# Reshaping a minibinder against a dTTP/UTP pyrophosphatase

The target is a dTTP/UTP pyrophosphatase from Eubacteriales: MTDFILASASPRRKELILNLPYSFRIETKETDEILDPDAMPEENVMAIARQKAAAVAQDNRDSLVVGCDTVVVYDSLILGKPKDAKDAGRMLRLLSGNTHRVYTGVSLILRSKKLSHSFFVCTEVSFKQLTEDEINRYVATEEPLDKAGAYGIQQYGSLFVEKIHGDYFNVVGLPINRLYTELQRTVRDYGLF

The starting binder has 63 residues: VTDEDLERLSAAEQLALYRRARRATTDPDFEPTFIYDEDGRVVRIKPLPGSVAQELMHALAGQ

In silico complex, binder last:
Amino acid sequence: MTDFILASASPRRKELILNLPYSFRIETKETDEILDPDAMPEENVMAIARQKAAAVAQDNRDSLVVGCDTVVVYDSLILGKPKDAKDAGRMLRLLSGNTHRVYTGVSLILRSKKLSHSFFVCTEVSFKQLTEDEINRYVATEEPLDKAGAYGIQQYGSLFVEKIHGDYFNVVGLPINRLYTELQRTVRDYGLF
Amino acid sequence: VTDEDLERLSAAEQLALYRRARRATTDPDFEPTFIYDEDGRVVRIKPLPGSVAQELMHALAGQ
Repeated sequence: MTDFILASASPRRKELILNLPYSFRIETKETDEILDPDAMPEENVMAIARQKAAAVAQDNRDSLVVGCDTVVVYDSLILGKPKDAKDAGRMLRLLSGNTHRVYTGVSLILRSKKLSHSFFVCTEVSFKQLTEDEINRYVATEEPLDKAGAYGIQQYGSLFVEKIHGDYFNVVGLPINRLYTELQRTVRDYGLF
Repeated sequence: VTDEDLERLSAAEQLALYRRARRATTDPDFEPTFIYDEDGRVVRIKPLPGSVAQELMHALAGQ
């Protein structure tokens, strides 16, 4: 029976992965998260996802390790976690009334089988026009401070989202349908059951 | 150009073709699978069958 590891401490990813017909354990290791400024956003999130999975796979050669990374992109800018409340407000003003993209990179690594596959999912998210009062109230909840792009789609930030095009679960932090599809192919192609 | 023709391209050519195709559209459904070697280099790019990525990579490779 193949051992499956999620290389992420994200509560949202841990919750979503329970829906898969595979039992994952959680193990993480620190990584440098090196970005290539000349690469496309999806190339960078796949590279970081791969770095996270590779770090865990180094000591777990017979385990299938899943690494993940999520970024918010607007107007060619990558929006990470805000540094503080002021930075969160700045990000929300950038996204207000606009459509941005959420990219999640996912990497599957099984060292003993020389398996290293990565993919990404892109979802477009459209915000309504935000007022300064709405931005200030939302920032005061502290919800945006630990989230890429200074918002979360599942809680108070849901009030800002007018529509999406693509996978909702990708915006949450794990594109579970595409991951399930890639895992089914990987299990079949590498004989993991 | 066919999927077989794309698979004959070098990894560098596949990556360059992906980047050209990616810049040619704003469609978010541009989601191939990337396969890496042990040194972290891309060795193959596999667009999903029937996807925008497959269509654009086929079209651009035929130019």

The site combines a strand running through the target's Ser116, Ser118 and Phe120 with helices that present Glu42, Glu43, Met46, Arg50 and Arg178. The binder pairs its first strand with that target strand and lays its second helix beside the two glutamates.

All structures and effects on binding here are computed, and none has been tested experimentally. Each mutant is made from the best binder so far, called the reference, and compared with it.

## Arg22→Tyr, Ile35→Tyr and Gly40→Asp

Would these three mutations be a step backward for this binder? Yes, predicted binding worsens greatly.

In the reference, helix residue Arg22 forms a salt bridge with the target's Glu42, hydrogen-bonds to its Tyr103 and rests against its Met40. Ile35 lies against target His117, and Gly40 grazes target Arg50. The mutant cannot be placed reliably on the target. Losing the arginine's interactions is a plausible cause, but the three changes cannot be separated.

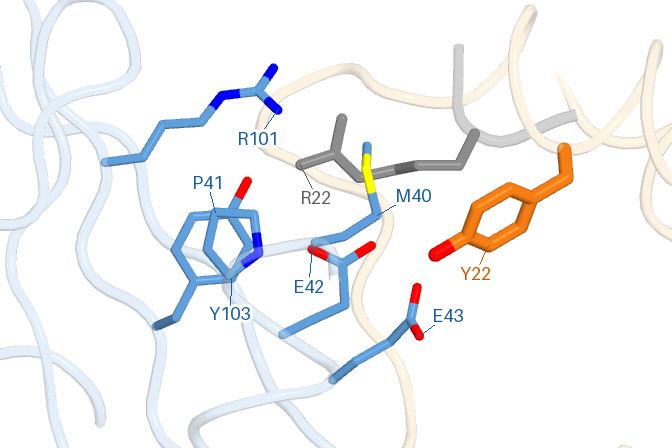
Arg22→Tyr overlaid on the reference pose near target Met40, Glu42 and Tyr103, with the old side chain gray, the new one orange and target residues blue. In every panel, a dashed line is a polar contact in that particular model; the text follows the consensus of the predictions, so the two can differ.

## Arg19→His, Pro28→Ile and Ala59→Glu

After these mutations, does binding go down? No, it is predicted to go up, and this mutant becomes the reference.

On the helix, His19 replaces a salt bridge to target Glu43 with a hydrogen bond and packing. In the loop, Ile28 keeps proline's contacts with target Cys122 and Glu124 and also reaches His165. Position 59 has no lasting contact before or after. A closer fit at 19 or 28 may explain the gain, though no single mutation can take the credit.

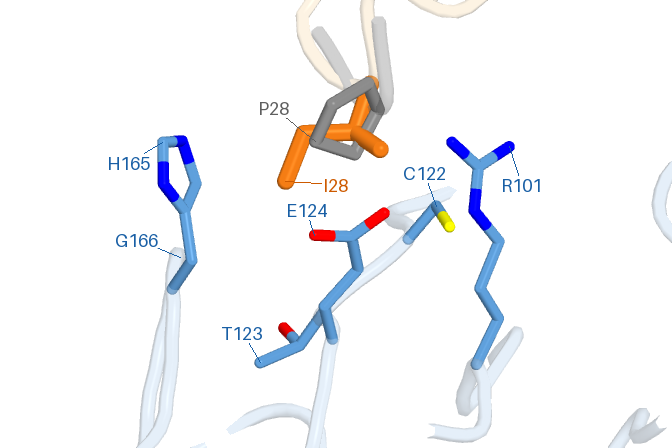
Pro28→Ile beside target Cys122, Glu124 and His165.

## Glu31→Gln

Which is expected to bind more tightly, the Glu31→Gln mutant or the reference? Neither; they look equivalent, so Glu31 stays.

Both loop residues lie against target Phe120 and Val121 and hydrogen-bond through their backbone to target Arg178. Glutamine drops a hydrogen bond to the backbone of target Cys122, suggesting that neither this bond nor the negative charge is essential here.

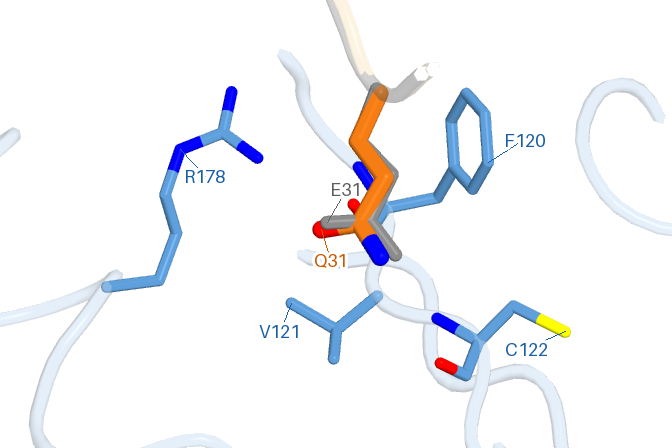
Glu31→Gln among target Phe120, Val121, Cys122 and Arg178.

## Tyr18→Asn

Is binding gained or reduced with Tyr18→Asn? Sharply reduced, by prediction.

From the binder's helix, Tyr18 leans on target Glu42 and hydrogen-bonds to it. With asparagine, no dependable bound arrangement emerges. Asparagine can form hydrogen bonds too, but it probably lacks the reach and broad surface of the tyrosine ring.

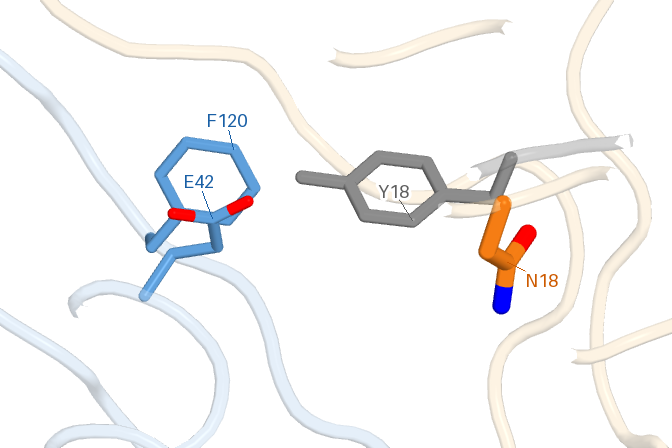
Tyr18→Asn overlaid on the reference pose, with target Glu42 and Phe120.

## Pro32→Lys

What happens to binding in the Pro32→Lys mutant? It is predicted to fall steeply.

Pro32 begins the binder's first strand, against target Phe120. The mutant's placement is too uncertain to reveal new contacts. A long side chain may be hard to accommodate here, and a positive charge near target Arg178 could add to the trouble.

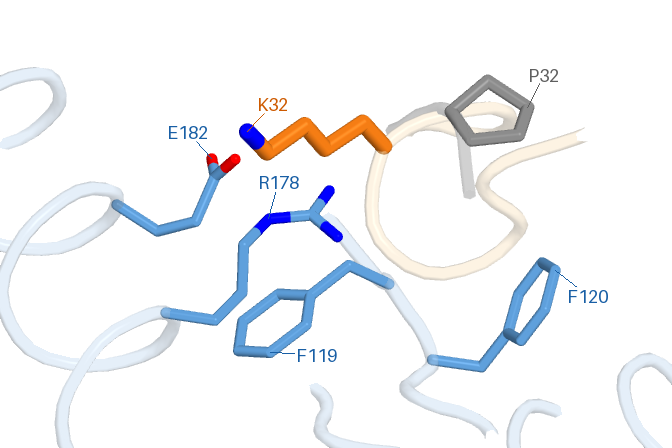
Pro32→Lys overlaid on the reference pose, near target Phe119, Phe120, Arg178 and Glu182.

## Tyr36→Gln

Would Tyr36→Gln set this binder back? Yes, modeled binding is far worse.

Strand residue Tyr36 pairs its backbone with target Ser116, packs against Arg50, Ser116 and Ser118 of the target, and hydrogen-bonds to that arginine. The mutant yields no convincing complex. Glutamine has the same backbone groups, so the likely loss is the ring, whose flat face may steady the paired strands.

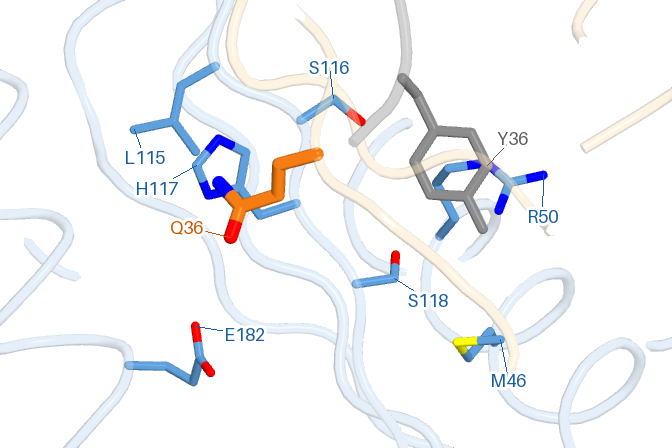
Tyr36→Gln overlaid on the reference pose, with target Arg50, Ser116 and Ser118.

## Val52→Thr

Does binding go down after Val52→Thr? No, computed binding improves, and Thr52 is carried forward.

This position lies in the binder's third helix, where neither residue keeps contact with the target. Threonine swaps a methyl group for a hydroxyl while keeping a similar shape. The contacts do not explain the gain.

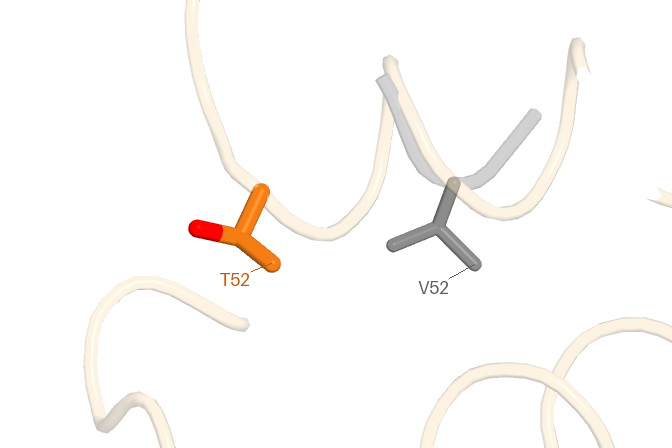
Val52→Thr with the old binder laid onto the new pose and no target residue close enough to draw.

## Leu48→Met

Set Leu48→Met beside the reference: which holds the target more tightly? The prediction puts them about level, and Leu48 remains.

Either loop residue rests against target Arg178. Arginine has a hydrocarbon stem beneath its charged tip, and both a branched and an unbranched nonpolar side chain seem to suit it.

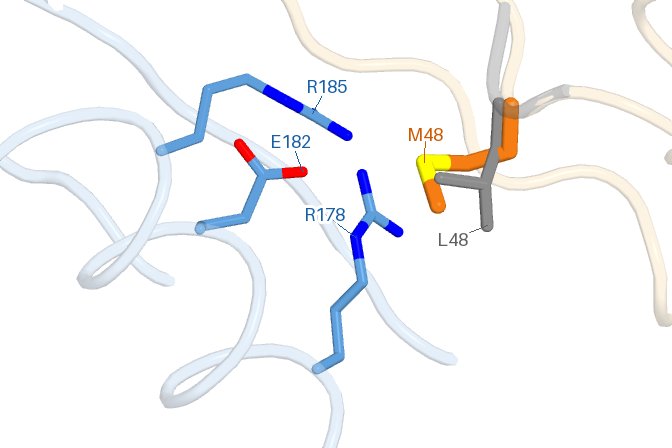
Leu48→Met near target Arg178, Glu182 and Arg185.

## His19→Phe

Does His19→Phe gain binding or lose it? It is predicted to lose a great deal.

Phenylalanine still lies against target Glu43 but cannot make histidine's hydrogen bond. Both histidine and the original arginine offer that carboxylate a polar partner, so covering it with a purely nonpolar ring is probably costly.

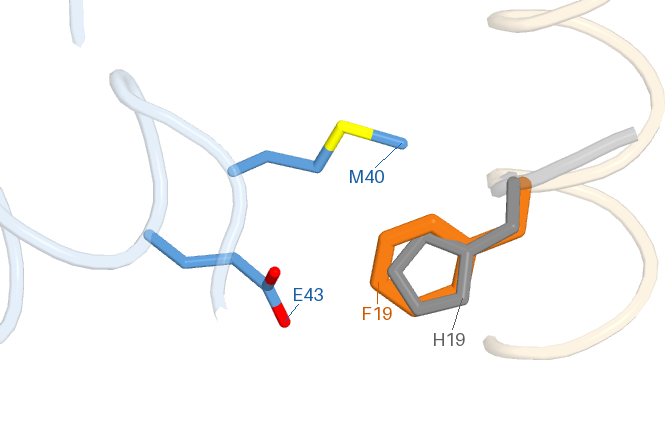
His19→Phe beside target Met40 and Glu43.

## Phe30→Leu, Phe34→Tyr and Ile35→Tyr

What becomes of binding with these three mutations? It is expected to go down, and the reference stands.

Loop position 30 only brushes target Phe120 either way, and position 35 stays against target His117. Tyr34 keeps the backbone pairing with target Ser118 and the packing against Met46, but loses contact with target Phe120 while touching and hydrogen-bonding to Glu43. The responsible mutation is unclear, yet an added hydrogen bond evidently does not guarantee a better design.

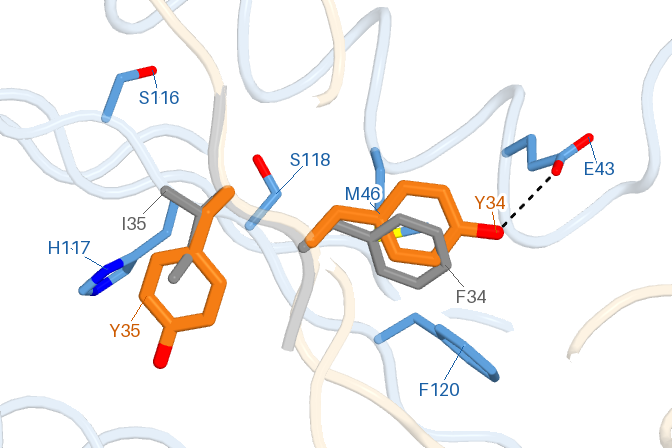
Phe34→Tyr and Ile35→Tyr with target Glu43, Met46, His117 and Ser118.

## Pro32→Ala

Would Pro32→Ala be a step backward? No, it is a predicted step forward, and it gives the new reference.

Where proline presses on target Phe120, alanine only skims the target's Ser118, Phe119, Phe120 and Arg178. The binder's Glu31 also loses its contact with target Phe120 and its hydrogen bond to Cys122. These losses do not account for an improvement. Perhaps a small residue free of proline's ring lets the strand settle, without demanding the room that lysine needs.

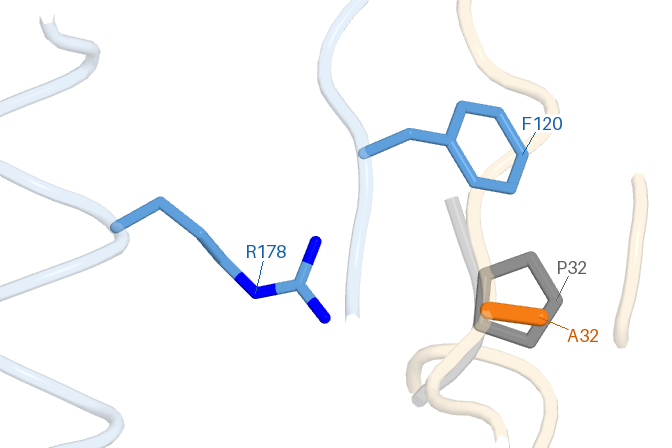
Pro32→Ala near target Phe120 and Arg178.

## Tyr18→Ala

After Tyr18→Ala, does binding drop? Yes, the modeled drop is large.

Alanine loses both the hydrogen bond and the packing with target Glu42. Along the same helix, His19 stops packing against target Glu43, and Arg22 loses its bond to target Tyr103. New contacts from binder Ala32 and Thr33 to target Arg178 and Glu182 do not compensate. Together with the asparagine result, this suggests that Tyr18 helps seat the whole helix.

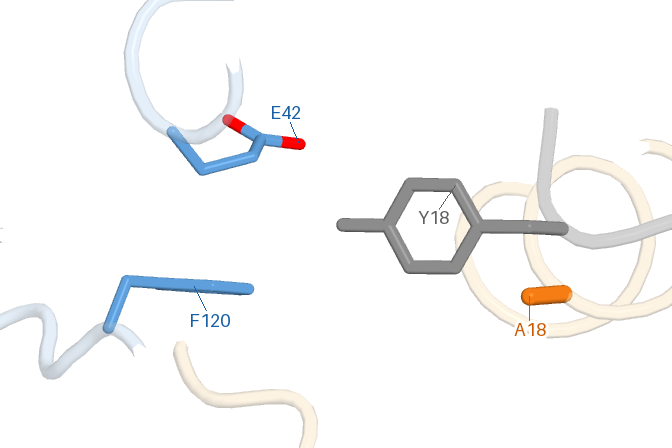
Tyr18→Ala with target Glu42 and Phe120.

## Ala32→Trp

Which binds more tightly, the Ala32→Trp mutant or the reference? The reference, by a wide predicted margin.

Tryptophan turns alanine's light touches into packing against target Phe120 and a backbone hydrogen bond to target Arg178, while binder Ile28 loses contact with target Arg101. The local contacts alone would suggest a gain. With lysine also faring badly, the simplest inference is that bulk at 32 disturbs the surrounding fit.

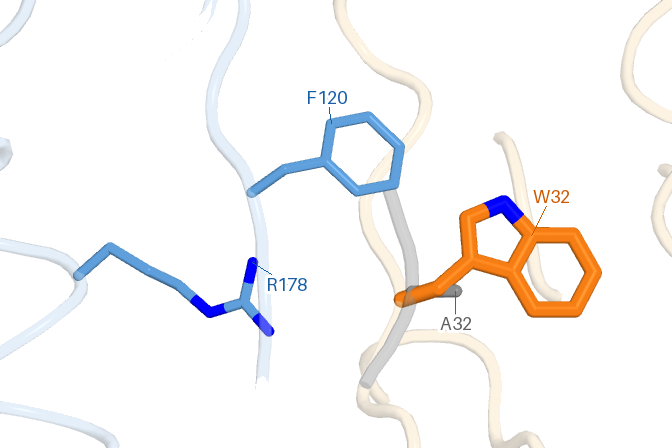
Ala32→Trp beside target Phe120 and Arg178.

## Phe30→Trp, Phe34→Met and Ile35→Leu

Is binding gained or reduced with this trio? The prediction has it greatly reduced.

Trp30 now settles against target Phe120, Met34 preserves the contacts with target Met46 and Ser118, and Leu35 still meets target His117. On the binder's helix, however, Tyr18 lets go of target Glu42 and His19 stops packing against target Glu43. The mutations may together shift the helix, though none can be singled out.

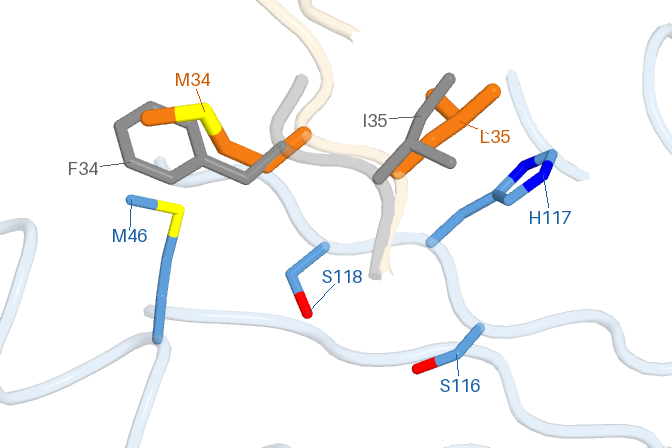
Phe34→Met and Ile35→Leu with target Met46, Ser116, His117 and Ser118.

## Glu38→Val

What happens to binding with Glu38→Val? It is expected to stay about where it is, so Glu38 is kept.

In this loop, valine gives up the salt bridge with target Lys114 but still rests against that lysine. The charge pair may add little, as is common when water competes for both partners.

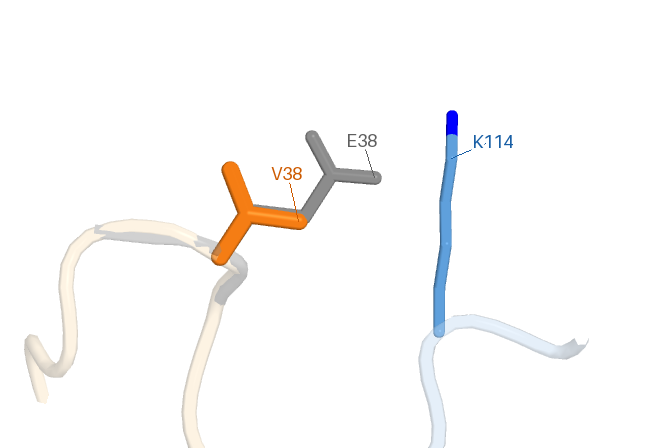
Glu38→Val next to target Lys114.

## Glu31→Trp

Would Glu31→Trp cost this binder ground? Yes, predicted binding worsens.

In the current reference, Glu31 lies against target Val121 and forms a salt bridge with target Arg178. Tryptophan keeps neither interaction and merely grazes the target's Phe120 and Arg178. Since neutral glutamine is tolerated in an earlier reference, poor fit of the large ring seems a likelier cause than lost charge alone.

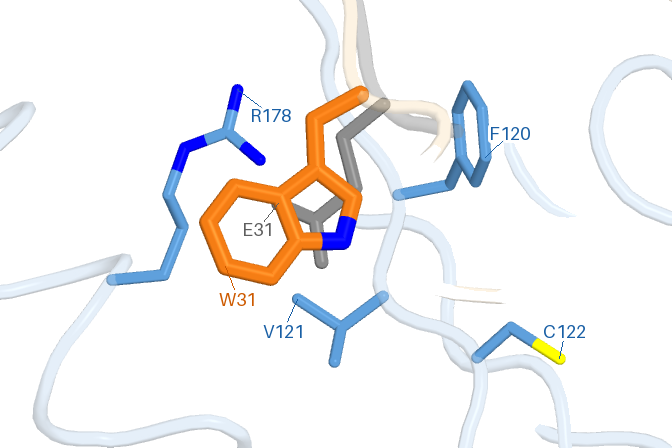
Glu31→Trp among target Phe120, Val121, Cys122 and Arg178.

## What this target asks of a binder

The best design overall is: VTDEDLERLSAAEQLALYHRARRATTDIDFEATFIYDEDGRVVRIKPLPGSTAQELMHELAGQ

It carries Arg19→His, Pro28→Ile, Pro32→Ala, Val52→Thr and Ala59→Glu. Its predicted binding is far better than that of the starting design, and its interface is modeled with confidence.

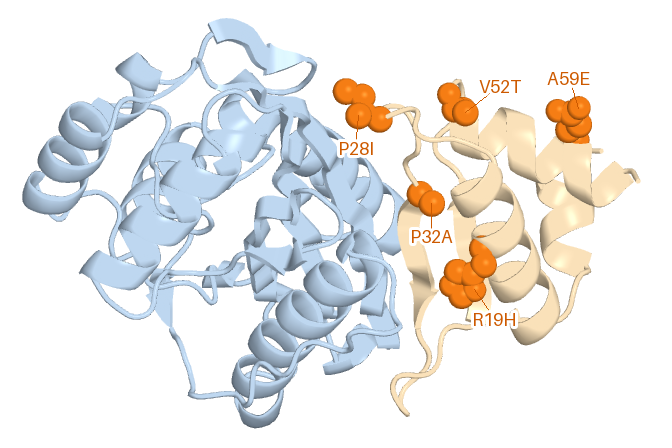
The final complex, with the target pale blue, the binder pale orange and side chains that differ from the start as orange spheres.

On the binder's helix, the predictions favor side chains that both pack and hydrogen-bond: tyrosine at 18 for target Glu42 and histidine at 19 for target Glu43. Arginine at 22 serves target Glu42 and Tyr103, although its contribution is never isolated.

Along the strand, they favor backbone pairing with target Ser116 and Ser118, supported by the ring of Tyr36 against target Arg50. Phe34 against target Met46, Ile35 against target His117 and loop residue Ile28 reaching target His165 supply nonpolar packing, with evidence only from combined mutations. Position 32 does best with a small alanine, and 31 accepts glutamate or glutamine. There is also latitude for valine at 38 and methionine at 48.

The predictions argue against shortening either tyrosine, facing target Glu43 with a nonpolar ring at 19, or adding bulk at 31 or 32. They favor keeping helix and strand seated together over gaining a contact in one place at the other's expense.